A glutamate on the target, gripped by a tyrosine and an arginine of the starting binder, stood out in a site rich in hydrophobic side chains. The target was a DUF2089 domain-containing protein from Clostridium luticellarii, possibly a single domain of it, and the minibinder met it with two helices.

Target sequence: MGLVAADFEMSKFEYLTKDQLKFIEVFLKNRGNIKDVEKELGISYPTVRSKLDEVIAALGYNVSQSSKVDKKKIVDMLDRGEITADQAIKMMNE

Starting binder: SDDDSDLSDDELDERFDFGLMYIIGFTALQYRRGIERLRRRGGSEEEERALREEFSRMMESGLSQLLQDYVAARNSS

In silico complex, binder last:
């Protein structure tokens, strides 16, 4: 029944390292423009991508690019209120 | 609109990852500022819980929209 409850653990954001927070600030400052992030940090696109993946993983999300898990079923469950968006993203990684 | 319907699966997944990072990053920074300000003012446990619930709802809304856009884009390509 109350599956739409706010069970996202905001406390995980308190565990981000200073380097990860700095990366987030640069990413947002540049409005997600990857080329501008590369320029400001002096790093390559693959390194920007790797840092993105590290932050996402540190917060407990792994967006897998393996096989097409039943994404339509997951979004249907979200639309019906059976799961939260947090749960949906976690299921996409299984 | 212009070229969104022509993106490859890899490009759509990359756009999803960046959108996810944007939502998470914005939420993380605003939450850190908000909780720090509240604690500095001597906010109660109840006020901290209310703040966390507010940011959780904002996060949920943003992630829900991101997921819906992503699935729609994959279905149109």

All structures and binding outcomes here were computed, not measured. Mutations were always in the binder, and each variant was compared with the baseline, the best design up to that point.

## Variant 1: both helices

Leucine went in place of Glu14, asparagine in place of Ala28, valine in place of Leu67 and tyrosine in place of Asn75. Glu14 had bonded to the target's Tyr45 and Arg49, Ala28 had touched its Phe13, and Leu67 its Leu78, Ala85, Ile89 and Met92. Asn75 had no steady partner.

The variant lost heavily on predicted affinity. No reliable pose emerged, so no single mutation could be blamed.

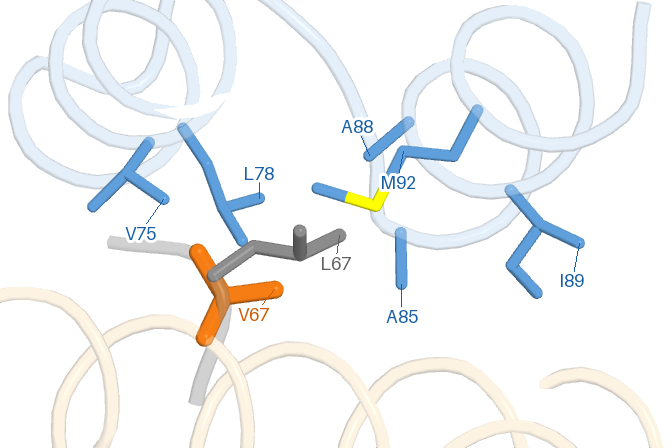
Valine (orange) in place of Leu67 (gray), with the target's Leu78, Ala85, Ile89 and Met92 (blue). Dashes in these pictures mark polar contacts in a single prediction; some don't hold up in repeat predictions, and the text doesn't count them.

## Variant 2: position 21

Phenylalanine in place of Met21 changed a first-helix residue nestled among the target's Phe23, Ile24, Phe27, Leu52 and Val55.

It was predicted to enhance affinity and became the baseline. The ring kept most of those neighbors and traded Ile24 for Ile56. A larger, stiffer side chain probably filled this greasy pocket better.

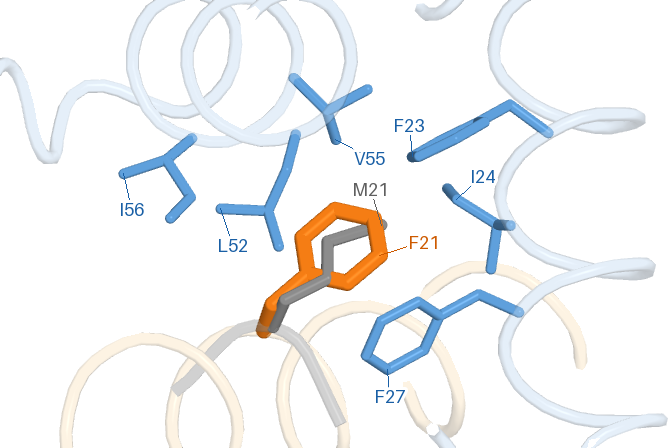
Phenylalanine in place of Met21, among target Phe23, Phe27, Leu52 and Ile56.

## Variant 3: positions 29, 39, 52 and 55

Tyrosine went in place of Leu29, Arg39 and Phe55, and glutamate in place of Arg52. Leu29 had lain against the target's Ile24, Glu25 and Leu28, Arg39 had paired with its Glu14, and the other two had touched its Met10.

Together they severely impaired modelled binding. Crowding or a lost salt bridge may have contributed, but there was no trustworthy pose to inspect.

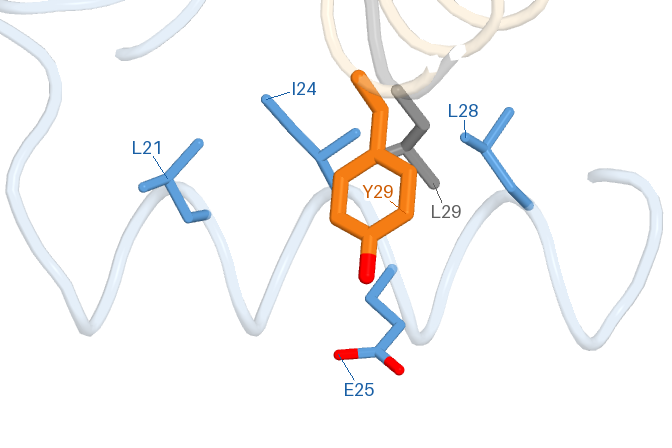
Tyrosine in place of Leu29, beside target Ile24, Glu25 and Leu28.

## Variant 4: positions 31 and 53

Asparagine went in place of Tyr31 and valine in place of Glu53. Tyr31 had covered the target's Met10, Phe13 and Glu14, hydrogen-bonding to the last; Glu53 had no regular contact.

The prediction was weaker binding. Asn31 reached only Phe13, and the binder's Arg32 lost backbone hydrogen bonds. Val53 found the target's Leu3, apparently too little compensation.

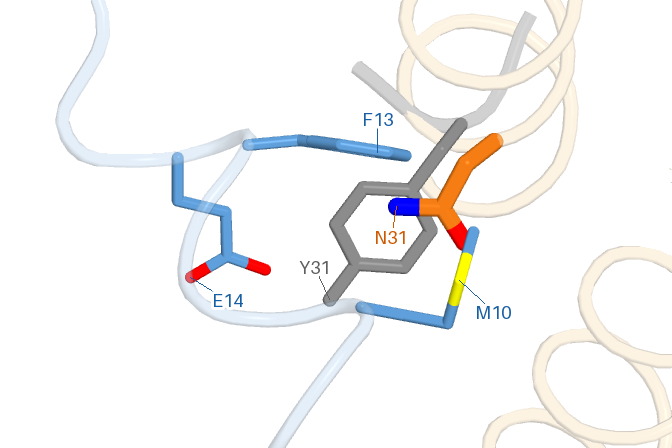
Asparagine in place of Tyr31, near target Met10, Phe13 and Glu14.

## Variant 5: positions 18 and 28

Isoleucine went in place of Phe18, which had rested on the target's Ile34, Tyr45 and Leu52, and valine in place of Ala28, next to its Phe13.

The change was predicted to be neutral. Ile18 kept only Ile34, while Val28 added the target's Leu16 and Ile24. Both positions stayed hydrophobic, which may have sufficed.

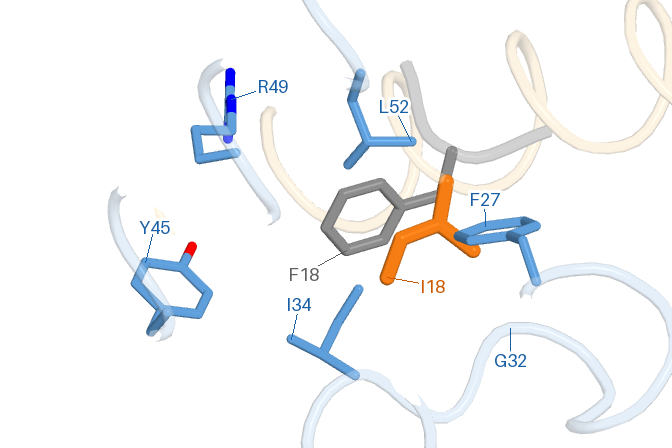
Isoleucine in place of Phe18, near target Ile34, Tyr45 and Leu52.

## Variant 6: positions 24 and 59

Leucine went in place of both Ile24, which had touched the target's Tyr61, and Met59, which had touched its Phe13 and Tyr61.

The pair won on predicted affinity and joined the baseline. Leu24 reached the target's Phe13, Ile56, Leu59 and Tyr61, while the binder's Leu59 kept Phe13. Leucine's branch, farther from the backbone than isoleucine's, may have fitted better at 24, though neither mutation was tested alone.

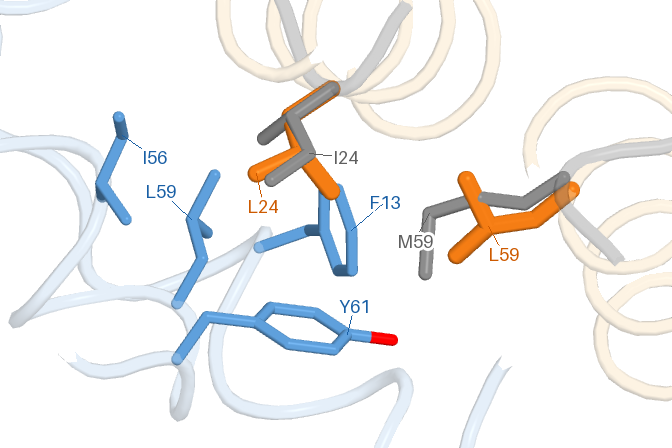
Leucines in place of Ile24 and Met59, with target Phe13, Ile56, Leu59 and Tyr61.

## Variant 7: positions 18 and 55

Serine went in place of Phe18, on the target's Ile34, Tyr45 and Leu52, and tyrosine in place of Phe55, by now only grazing its Met10.

This was predicted to reduce affinity. Tyr55 settled against Met10, but Ser18 held nothing, and nearby bonds to the target's Tyr45 and Arg49 disappeared. Serine was probably too small and polar for this patch.

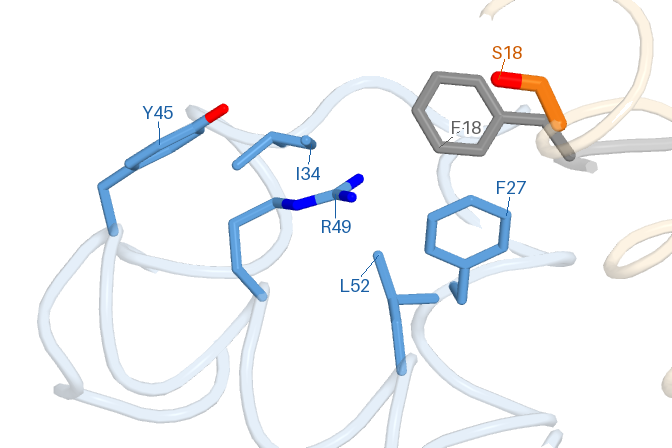
Serine in place of Phe18, facing target Ile34, Tyr45 and Leu52.

## Variant 8: positions 18 and 29

Isoleucine went in place of both Phe18, on that same patch, and Leu29, which had spanned the target's Leu21, Ile24, Glu25 and Leu28.

Modelled binding was essentially unaffected. Ile18 touched the target's Phe27 and Ile34, and Ile29 retained Ile24 and Glu25. Position 18 again seemed to manage without a ring.

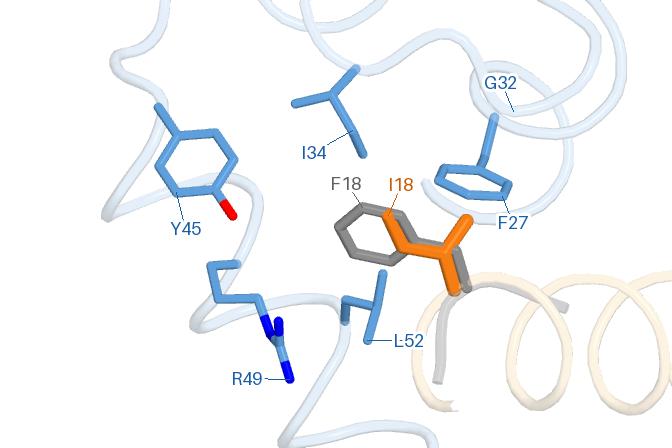
Isoleucine in place of Phe18, near target Phe27 and Ile34.

## Variant 9: position 26

Tyrosine in place of Phe26 added a hydroxyl to a ring that just brushed the target's Leu28.

The model returned about the same binding. The contact stayed marginal, suggesting that the hydroxyl had little to gain or disturb.

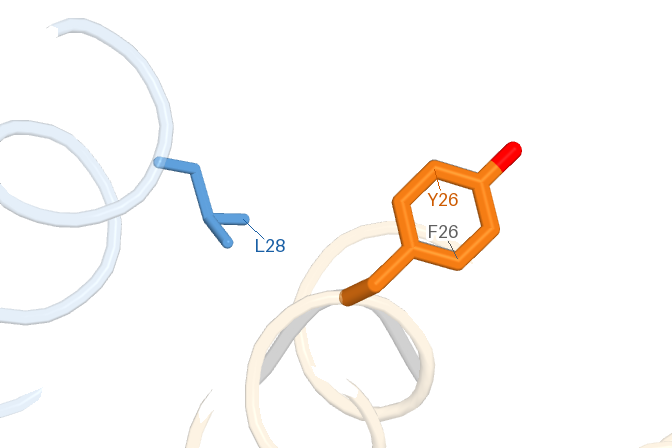
Tyrosine in place of Phe26, beside target Leu28.

## Variant 10: positions 13, 32, 39 and 70

Tyrosine went in place of Asp13, histidine in place of Arg32, asparagine in place of Arg39 and aspartate in place of Tyr70. Asp13 had skimmed the target's Lys71, and Tyr70 had leaned on its Lys71 and Met92. Arg32 had bonded to the target backbone at Glu14 and Leu16, and Arg39 to that glutamate's side chain.

The result was predicted to be a far worse binder, with no dependable pose. Removing both arginines from the target's Glu14 was one plausible cause.

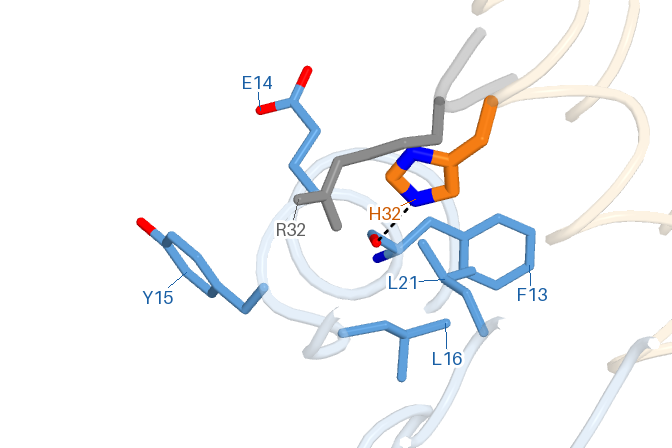
Histidine in place of Arg32, near target Phe13, Glu14 and Leu16.

## Variant 11: positions 17 and 31

Histidine went in place of Asp17, salt-bridged to the target's Arg49, and valine in place of Tyr31, over its Met10, Phe13 and Glu14.

The variant lost on predicted affinity. His17 turned to the target's Asp53 and Val63, and Val31 hardly reached Met10 or Glu14. Either the broken salt bridge or the missing ring could have been responsible.

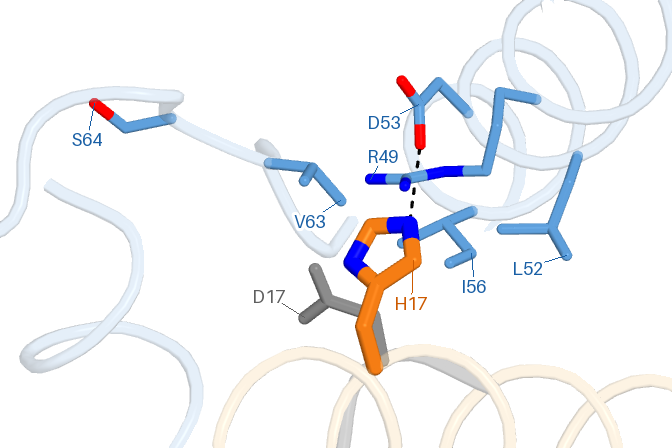
Histidine in place of Asp17, with target Arg49, Asp53 and Val63.

## Variant 12: position 20

Phenylalanine in place of Leu20 enlarged a residue touching the target's Ile56 and Ile89.

It was predicted to preserve affinity. The ring met Ile56, Tyr61 and Val63, but the binder's second helix lost contacts with the target's Ala85 and Met92, perhaps cancelling any gain.

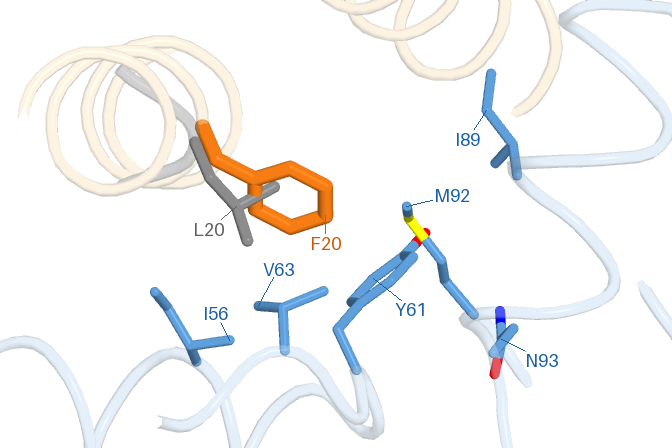
Phenylalanine in place of Leu20, near target Ile56, Tyr61 and Val63.

## Variant 13: positions 13 and 14

Threonine went in place of Asp13, at the fringe of the target's Lys71, and aspartate in place of Glu14, hydrogen-bonded to its Tyr45.

These had little effect on modelled binding. Thr13 touched the target's Lys68 and Asp14 paired with its Arg49, apparently an even exchange.

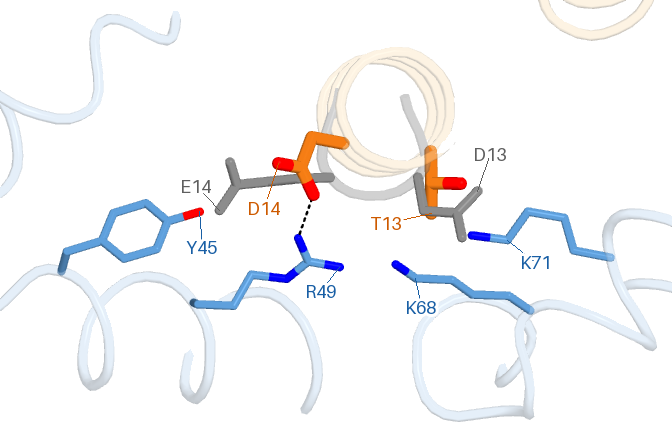
Threonine and aspartate in place of Asp13 and Glu14, with target Tyr45, Arg49 and Lys68.

## Variant 14: positions 13 and 49

Arginine went in place of Asp13, near the target's Lys71, and glutamine in place of the binder's unengaged Arg49.

Computed binding came out much the same. Gln49 stayed free. Arg13 formed salt bridges with the target's Asp76 and Asp79 but approached its Lys72, so repulsion may have offset attraction.

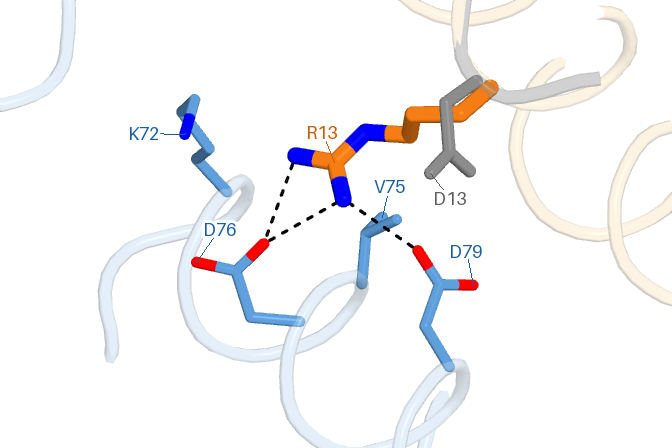
Arginine in place of Asp13, with the old binder overlaid on the new pose, near target Lys72, Asp76 and Asp79.

## Variant 15: positions 14 and 24

Aspartate went in place of Glu14, bonded to the target's Tyr45, and alanine in place of Leu24, amid its Phe13, Ile56, Leu59 and Tyr61.

This was predicted to be a worse binder. Asp14 again paired with the target's Arg49, while Ala24 scarcely reached Phe13 and Leu59. Since Asp14 had been tolerated in variant 13, the hollow left by alanine was the likelier cause.

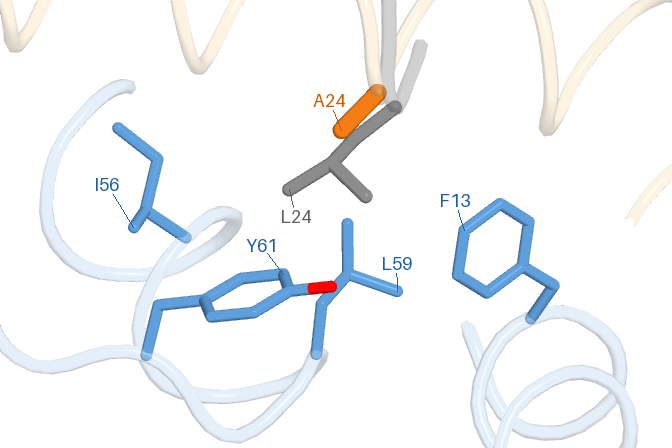
Alanine in place of Leu24, among target Phe13, Ile56, Leu59 and Tyr61.

## Variant 16: position 28

Valine in place of Ala28, beside the target's Phe13, was now tried alone.

It tied on predicted affinity. Valine added the target's Leu16, Ile24 and Leu59, but the binder's Tyr31 and Arg32 each lost a hydrogen bond, possibly the price of the extra bulk.

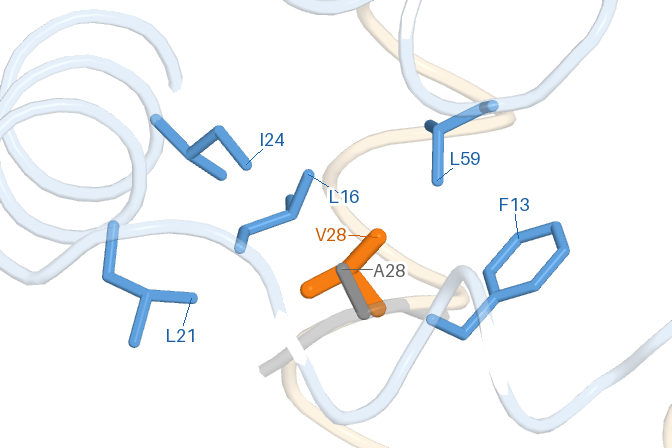
Valine in place of Ala28, with target Phe13, Leu16, Ile24 and Leu59.

## Variant 17: position 60

Glutamine in place of Glu60 neutralized a second-helix residue that had touched the target's Thr84 and bonded to its backbone at Ala85 and Asp86.

Affinity was expected to hold steady. Gln60 only rested against Ala85, suggesting that those hydrogen bonds were dispensable.

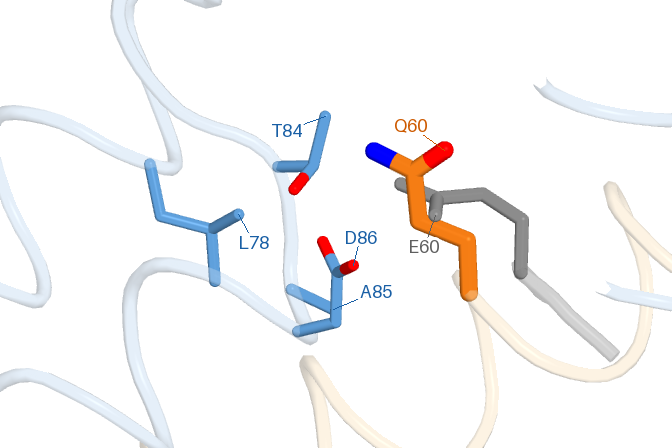
Glutamine in place of Glu60, near target Thr84, Ala85 and Asp86.

## Variant 18: positions 9, 13, 20 and 75

Proline went in place of Asp9, serine in place of Asp13, phenylalanine in place of Leu20 and arginine in place of Asn75. Asp9 and Asn75 had no steady partners, Asp13 had grazed the target's Lys71, and Leu20 had touched its Ile56 and Ile89.

Together they improved modelled binding and were kept. Ser13 hydrogen-bonded to the target's Lys71, Phe20 met its Tyr61 and Val63, and Arg75 engaged both the side chain and backbone of its Asp79. Pro9 made no lasting contact. Phe20 alone had been neutral, so the new polar bonds may have helped, though none was isolated.

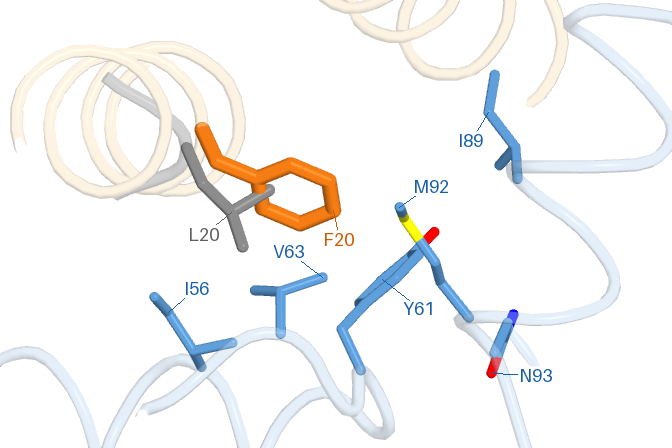
Phenylalanine in place of Leu20, beside target Tyr61 and Val63.

## The final design

Variant 18, carrying the mutations of variants 2 and 6 as well, was the best overall. It had a confidently modelled interface and was predicted to bind far better than the start.

Final binder: SDDDSDLSPDELSERFDFGFFYILGFTALQYRRGIERLRRRGGSEEEERALREEFSRMLESGLSQLLQDYVAARRSS

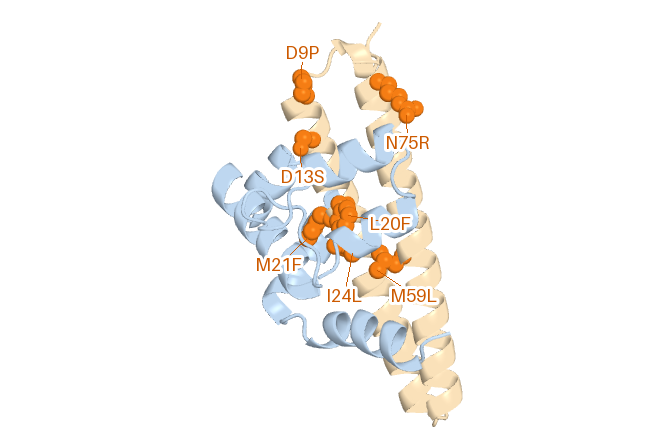
The final complex, with the target pale blue, the binder pale orange and mutated side chains as orange spheres.

## What this target wants

The predictions favored a well-filled hydrophobic center on the binder's first helix: phenylalanine at 21, in the pocket around the target's Phe23, Phe27 and Leu52; leucine at 24, against its Ile56, Leu59 and Tyr61; and phenylalanine or isoleucine at 18. On the second helix, leucines at 59, 63 and 67 covered the target's Phe13, Tyr61, Leu78 and Ile89.

Around that center, they favored keeping Tyr31, Arg32 and Arg39 on the target's Glu14 and Asp17 on its Arg49, with Ser13 and Arg75 reaching its Lys71 and Asp79, although this evidence came from combined mutations. Conservative swaps at 20, 26, 28 and 60 made little predicted difference alone. They argued against shrinking 18, 24 or 31 to small side chains, and against replacing several established contacts at once.